# Fitting a nanobody to a phage tail assembly chaperone

The site on this Caudoviricetes tail assembly chaperone posed a mixed chemical problem. Its helices presented leucine, methionine, alanine and glycine, with aspartates and arginines close by. A binder had to cover nonpolar surface while leaving those charges either paired or open to water.

Target sequence: MATAPKANATRAKWAEFFAEEYPDVDTDDMGRPDMVSVHKLRTSGSPADSETTGSAGSNGGEIDYRPPTLDDVPEDLRFSTDTGEDREVERMAFAMDGTPFWLYRPSDAALTLYTNQLLSDNPQQRTNAMVMLVQQAVDASGLMYLQERVTDRANNFDDGLYGRVVAAVLNRWGDDTAASKFAQAEKVEAMNRKQRRAAAKAKK

Starting nanobody (VHH): QLQLVESGGGLVQAGGSMRLSCAASGSDDIYIRGWHRQAPGKQRELVAAIVFKLTKIDDSVKGRFTISRDNTKNTVYLQMNSLKVEDTAVYYCARFDLSPSLSEYWGQGTQVTVSS

Predicted complex (target, then binder):
């Protein structure tokens, strides 16, 4: 009797659950949202679930908790998240305690979002950004290894590892952010002023 | 032990320029370096920060202040141009470690006074 994953759990967690509870379902072509939907269908058969929602009236101002359908969504609130163009997946290898793992280039959105937070004056935002960049970049097996290390009761985990991983990610891909491009332009402008002064005074 | 040493402060006339320096001893884990300032009777506020190639400049000083780093000297600079009287404050350099432990290191501060 497997316990169902939370709706926001990884595809891998949902696939493991489906292999155990629904071995008749081929999950190769299914994403996490598909598996969540199929699970809801397999578990919704109670007359109370279906008929109660169909007869619900106003309850002294309480919000109806039924999931919305697309018909509930106005056209001007139907957003697309997809640009329609894919970027090549970039990665590099790294190792923790002699075991190799992959670091993947975070999305442009993740790089922009979390590098801005790294520069925040709020220490909690800096910590969150660092953790989120690690979670975006490190492969699934590497994240599992980190979790085992963090929870080790020997209390010998060097939490500076997070900073070293973030440094590797930003050293390789940090130049691609809007903030990095702006900072580079400011540096070039400052260098040009300095070089113009030096050229006016001397040849070399 | 890590120490942060500020230099370069002092008195300057409005419209002038000044460069602050912050050298750090022990260099292996310094990723976020920055400058904060505290005017009399006010809370300390971020002026500029740098991590690797990424910088942030507070909007109140954007276009006038520039942050830079020399990795060979483990030193961070704040170039302040077109100084205004409202820039008068004690300027602190800072280092924030990139770790969940949230280690913060602060210099002793250097006074910058801008006269009209």

All structures and outcomes here were computed, not measured in an assay. Residues were numbered sequentially along each chain, without an antibody numbering scheme.

In the starting design, which served as the first lead, the binder's CDR2 loop lay against target Thr115, Leu119, Ala167 and Leu170. Its CDR3 loop reached target Arg126, Met130, Asp159 and Gly163.

## 1. T55M, L98W and E104W

Against the starting design, the variant with T55M in CDR2 and L98W and E104W in CDR3 lost on predicted affinity. Binder Thr55 had only grazed the target, but Leu98 had made a backbone hydrogen bond to target Gly163, and Glu104 a salt bridge to target Arg126. The variant could not be placed reliably. Added bulk and the loss of that charge were both plausible causes.

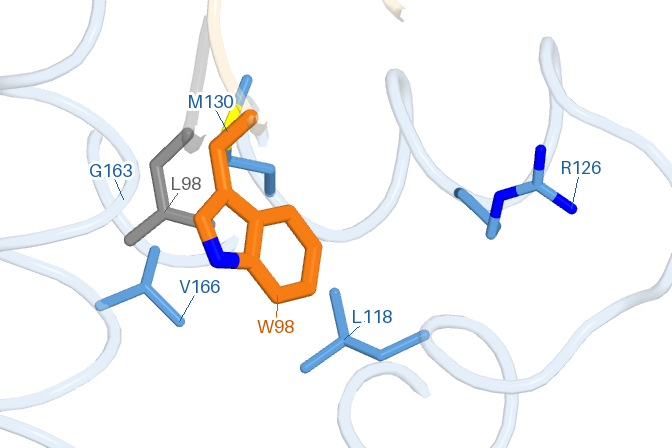
L98W beside target Leu118, Met130 and Gly163, with the old side chain gray, the new one orange and target residues blue. Throughout, dashed lines are the polar contacts of just the one model drawn; the discussion ignores those that don't recur across predictions.

## 2. F52L

F52L, within CDR2, was predicted to favor binding, and this variant became the current lead. Phe52 had packed against target Ala167 and Leu170. Leucine kept both and added target Asn171, while binder Ile32 gained contact with target Leu118. The smaller, more flexible side chain probably fitted this helix better than a rigid ring.

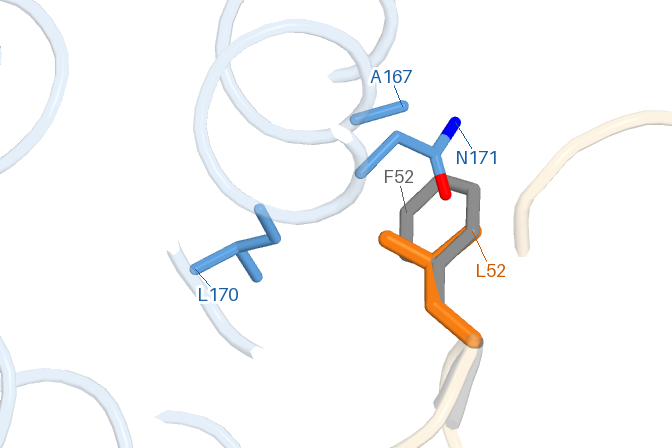
F52L beside target Ala167, Leu170 and Asn171, with the old binder laid onto the new pose.

## 3. S99I

Prediction placed the CDR3 mutation S99I far below the current lead. Ser99 had rested against target Asp159, and with isoleucine no dependable binding geometry emerged. A bulky, branched hydrocarbon was presumably a poor substitute for a small polar group beside a carboxylate.

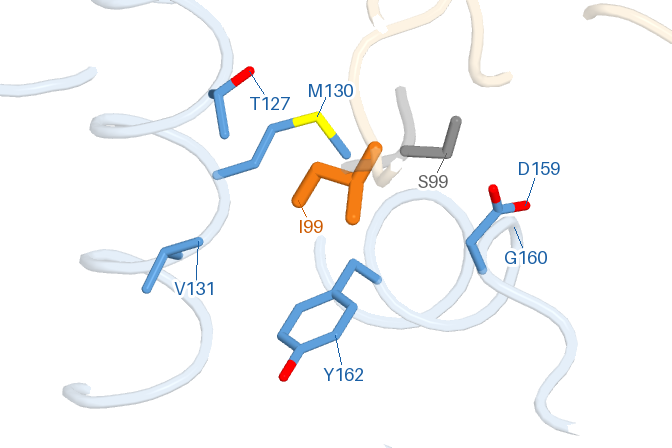
S99I near target Met130, Asp159 and Tyr162.

## 4. P100L

With P100L in CDR3, the target was expected to be held more tightly, and the mutation was carried forward. Pro100 had packed against target Asp159 and Tyr162. Leu100 retained that packing and added a backbone hydrogen bond to Asp159. Proline lacks an amide hydrogen, so the gain may have come from supplying a donor while keeping a nonpolar side chain.

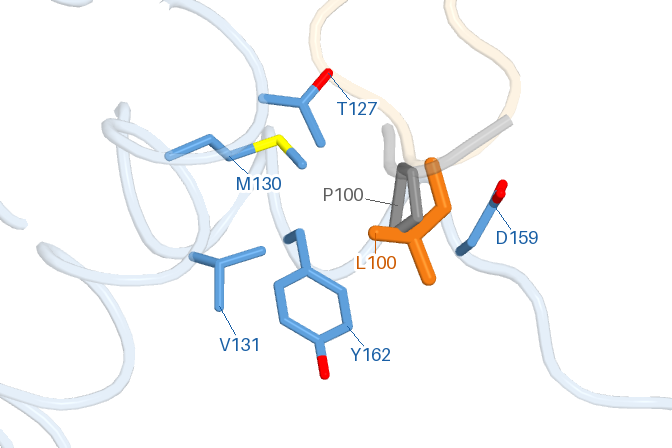
P100L near target Met130, Asp159 and Tyr162.

## 5. L98Y

Against the current lead, the L98Y variant lost heavily on predicted affinity. Leu98 had packed against target Leu118 and Met130 and bonded to the Gly163 backbone. Tyrosine kept the packing, reached target Arg126 and hydrogen-bonded to the Leu118 backbone, but the Gly163 bond disappeared, as did the contact of binder Ile32 with Leu118. The larger ring may have pushed the loop out of register.

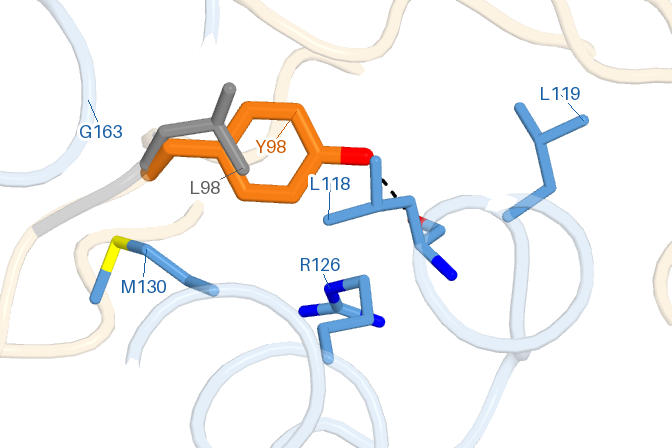
L98Y among target Leu118, Arg126, Met130 and Gly163.

## 6. F96Q and L100N

Together, F96Q and L100N in CDR3 strongly disfavored modelled binding. Gln96 replaced ring packing against target Arg126 with a hydrogen bond. Asn100 merely brushed target Asp159, giving up the backbone bond there and the packing against target Tyr162. Binder Leu98 also lost its backbone bond, and Ile32 and Ser99 lost packing. The polar pair seemed to loosen the loop, although neither mutation was isolated.

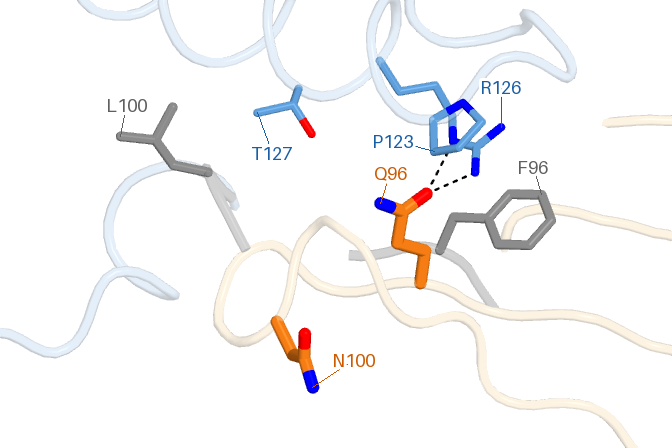
L100N and F96Q with target Pro123, Arg126 and Thr127, the old binder laid onto the new pose.

## 7. A49W

The calculation put A49W, in CDR2, far below the current lead. Ala49 had just reached target Leu119, and tryptophan skimmed target Leu119, Ser120, Asp121 and Arg126 without settling. The hydrogen bond from binder framework His36 to Asp121 vanished, along with packing by binder Ile32 and Val51 on target Leu118 and Leu119, respectively. The indole probably acted as a wedge.

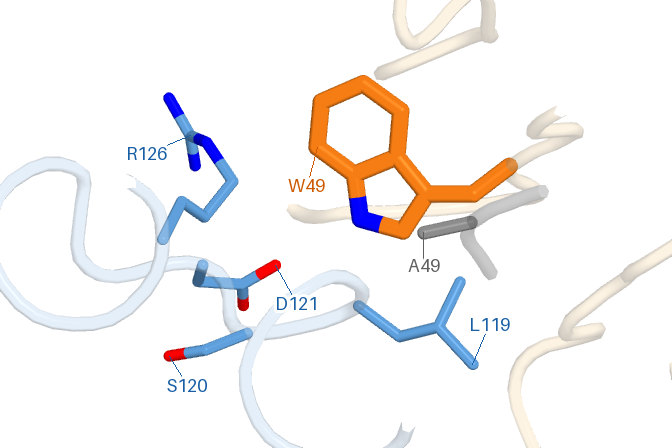
A49W beside target Leu119, Ser120, Asp121 and Arg126.

## 8. L98K

Had L98K been adopted, the predicted hold on the target would have been far weaker. Leu98 had lain against target Leu118 and Met130, whereas the lysine variant gave no trustworthy complex. Burying a charge among those nonpolar side chains would likely have been costly.

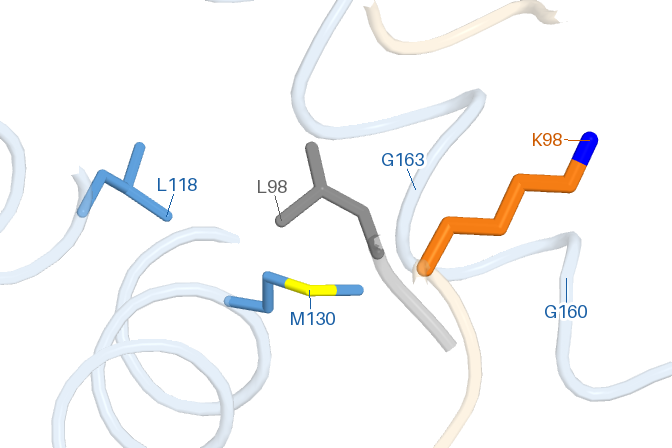
L98K near target Leu118, Met130 and Gly163.

## 9. I30E, F96Y and E104R

The variant combining I30E in CDR1 with F96Y and E104R in CDR3 lost to the current lead by a wide margin in predicted affinity. Ile30 had touched target Ala167, while Phe96 and Glu104 had engaged target Arg126. The new placement was too uncertain to read. Charging a nonpolar contact and setting arginine against arginine could each have contributed.

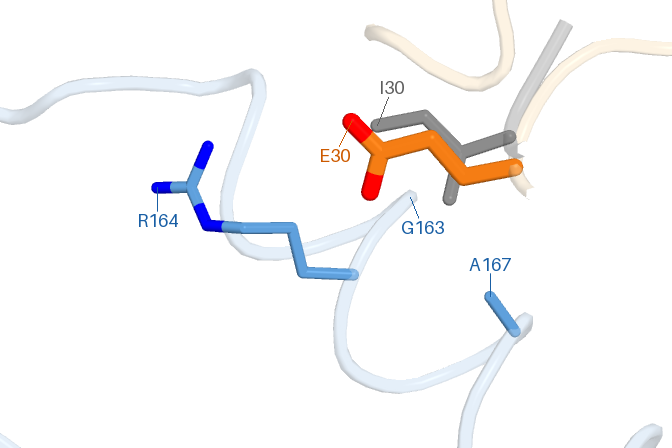
I30E beside target Gly163, Arg164 and Ala167.

## 10. I32L

I32L, within CDR1, was predicted to disfavor binding. Ile32 had packed against target Leu118 and Arg126, but leucine kept only Arg126. Because these side chains are isomers, the result suggested that shape mattered, perhaps through branching close to the backbone.

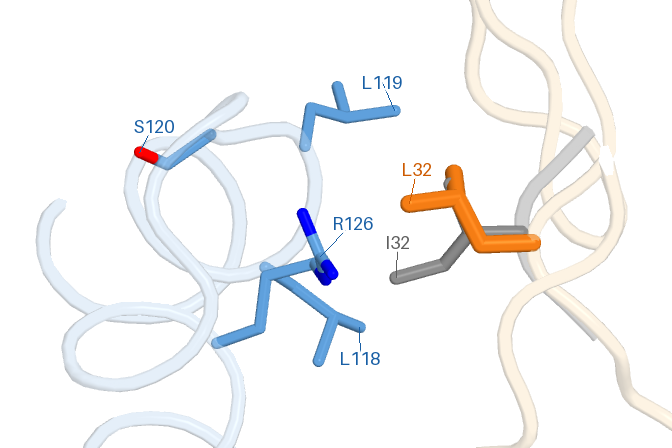
I32L near target Leu118, Leu119 and Arg126.

## 11. V51T

V51T in CDR2 was computed to fall below the current lead. Threonine packed against target Leu119 as valine had, although binder Ile32 lost target Leu118. With shape nearly conserved, the likely cost was a hydroxyl facing a hydrocarbon surface.

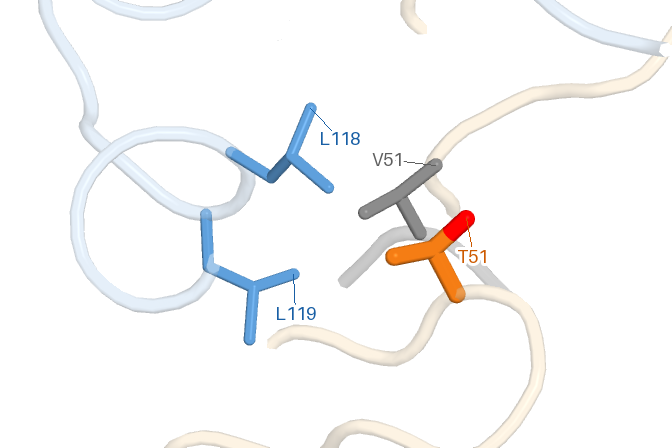
V51T beside target Leu118 and Leu119.

## 12. V51L, L54F and D97V

With V51L and L54F in CDR2 and D97V in CDR3, a tighter hold on the target was predicted, and all three entered the current lead. Binder position 51 shifted from target Leu119 to Leu118. Phe54 kept leucine's contacts with target Thr115 and Leu170 and added Gly174, where the absence of a side chain can leave room for a ring. Position 97 made no steady contact before or after.

Elsewhere, binder Ile30 gained packing against target Arg164, and binder Asp29 formed a salt bridge to it, though near the like charge of target Asp158. Binder Ile32 lost Leu118. No single mutation could be credited.

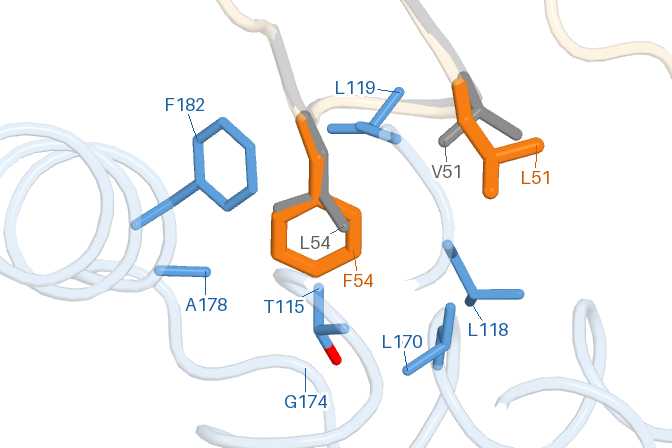
L54F and V51L with target Thr115, Leu118, Leu170 and Gly174, the old binder laid onto the new pose.

## 13. L98I and L100T

Against the current lead, the L98I and L100T variant lost badly on computed affinity. Ile98 still touched target Met130 and Gly163 but gave up Leu118, Val166 and the backbone bond. Thr100 hydrogen-bonded to target Asp159 but lacked leucine's packing on that residue, Met130 and Tyr162. Both replacements branch near the backbone, and either may have lacked the necessary reach.

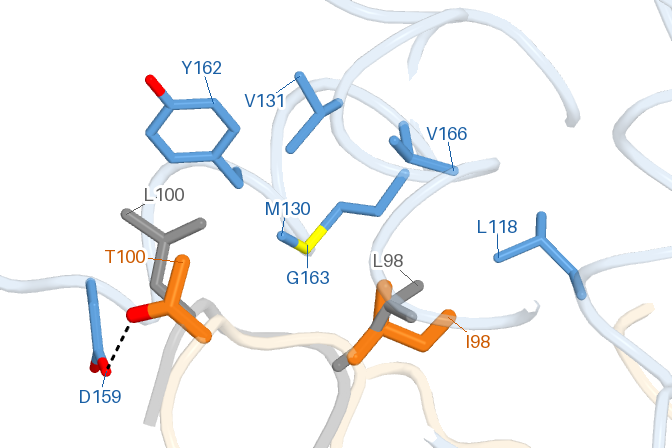
L98I and L100T among target Leu118, Met130, Asp159, Tyr162 and Gly163.

## 14. I30V

I30V in CDR1 had an essentially neutral influence on predicted binding, and the current lead kept Ile30. Both side chains packed against target Gly163, Arg164 and Ala167, so isoleucine's extra carbon appeared dispensable.

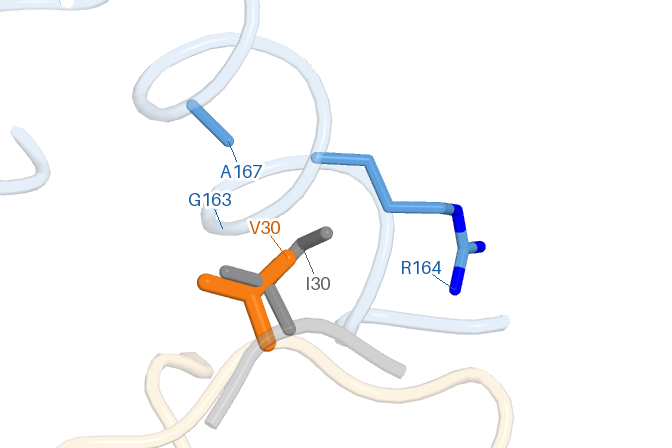
I30V beside target Gly163, Arg164 and Ala167.

## 15. I32V and L102G

Prediction placed I32V in CDR1 with L102G in CDR3 above the current lead, and both were kept. Ile32 had packed against target Arg126, whereas valine only grazed it, Leu118 and Leu119. Gly102 gave up leucine's contact with target Thr127. Binder Leu98 and Leu100 both lost target Met130, and Leu98 also lost target Val166. These thinner contacts did not explain the gain, and neither mutation was tried alone.

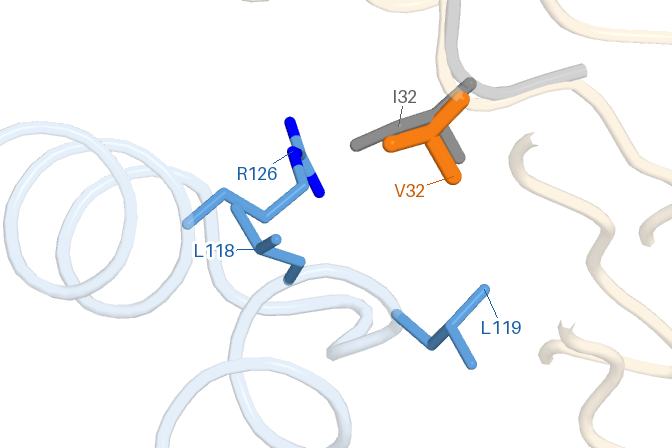
I32V near target Leu118, Leu119 and Arg126.

## 16. L98N and S99I

Adopting L98N and S99I in CDR3 was expected to leave the target far more weakly held. Asn98 hydrogen-bonded to target Asp159, abandoning leucine's contacts with target Leu118 and Gly163. Position 99 moved from Asp159 to target Thr127 and Tyr162, and binder Leu52 regained target Asn171. The loop seemed to have rearranged, with new contacts that did not make up for the old.

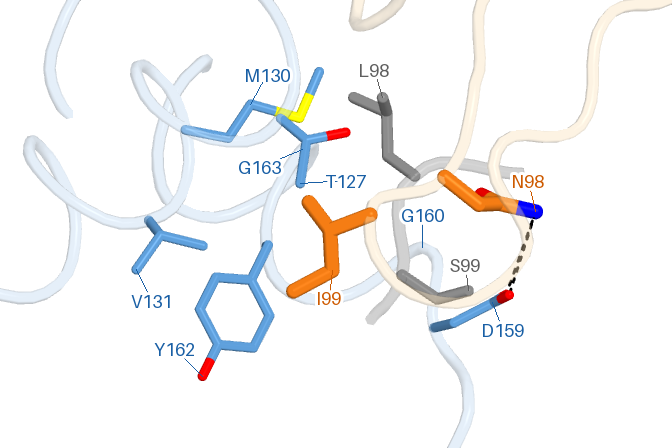
L98N and S99I among target Thr127, Asp159, Tyr162 and Gly163.

## 17. L51N, F54E and L98E

Against the current lead, the variant with L51N and F54E in CDR2 and L98E in CDR3 lost greatly on predicted affinity. Leu51 and Leu98 had covered target Leu118, and Phe54 had covered target Thr115, Leu170 and Gly174. No credible bound arrangement was found, plausibly because polar and acidic groups would have had to shed water to face this largely nonpolar surface.

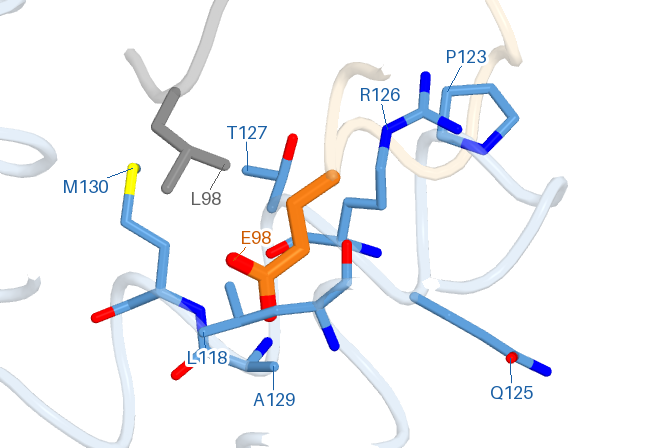
L98E near target Leu118, Arg126 and Met130, with the variant laid onto the earlier design's pose.

## The resulting design and the target's preferences

The best design was variant 15, carrying I32V, V51L, F52L, L54F, D97V, P100L and L102G. It was predicted to bind far better than the start, with a confidently modelled interface.

Final sequence: QLQLVESGGGLVQAGGSMRLSCAASGSDDIYVRGWHRQAPGKQRELVAAILLKFTKIDDSVKGRFTISRDNTKNTVYLQMNSLKVEDTAVYYCARFVLSLSGSEYWGQGTQVTVSS

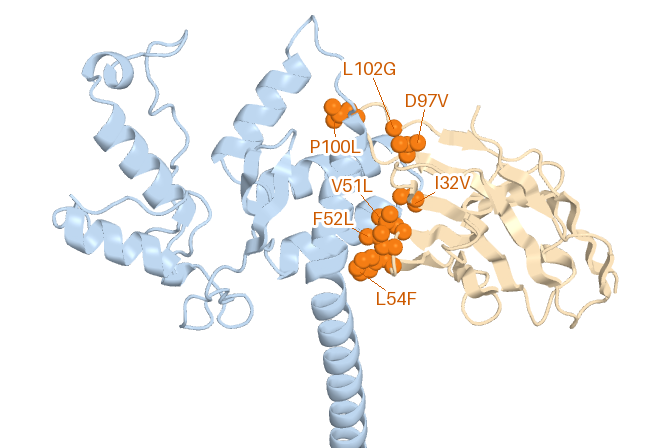
The whole final complex, with the target pale blue, the binder pale orange and side chains that differ from the start as orange spheres.

In CDR3, the predictions favored leucine at binder position 98, packed against target Leu118 and bonded to the Gly163 backbone. Every variant that replaced it fared worse, although only tyrosine and lysine were tried alone. They also favored a small Ser99 and a nonpolar Leu100, with the backbones of binder Leu100 and Ser101 bonded to target Asp159. Binder Phe96 and Glu104 supplied a ring and a countercharge for target Arg126, but were only changed alongside other positions.

In CDR2, the predictions favored nonpolar cover for the helices: leucines at 51 and 52 and, as part of a combined change, phenylalanine at 54. In CDR1, isoleucine or valine suited positions 30 and 32. Polar links completed the modelled interface, joining binder Asp29, His36 and Lys53 to target Arg164, Asp121 and Asp175, respectively, though none was mutated. The changes to avoid, by these predictions, were bulk at binder positions 49 and 99, leucine at 32, and polar or charged groups in place of the nonpolar contacts, most clearly at 51 and 98.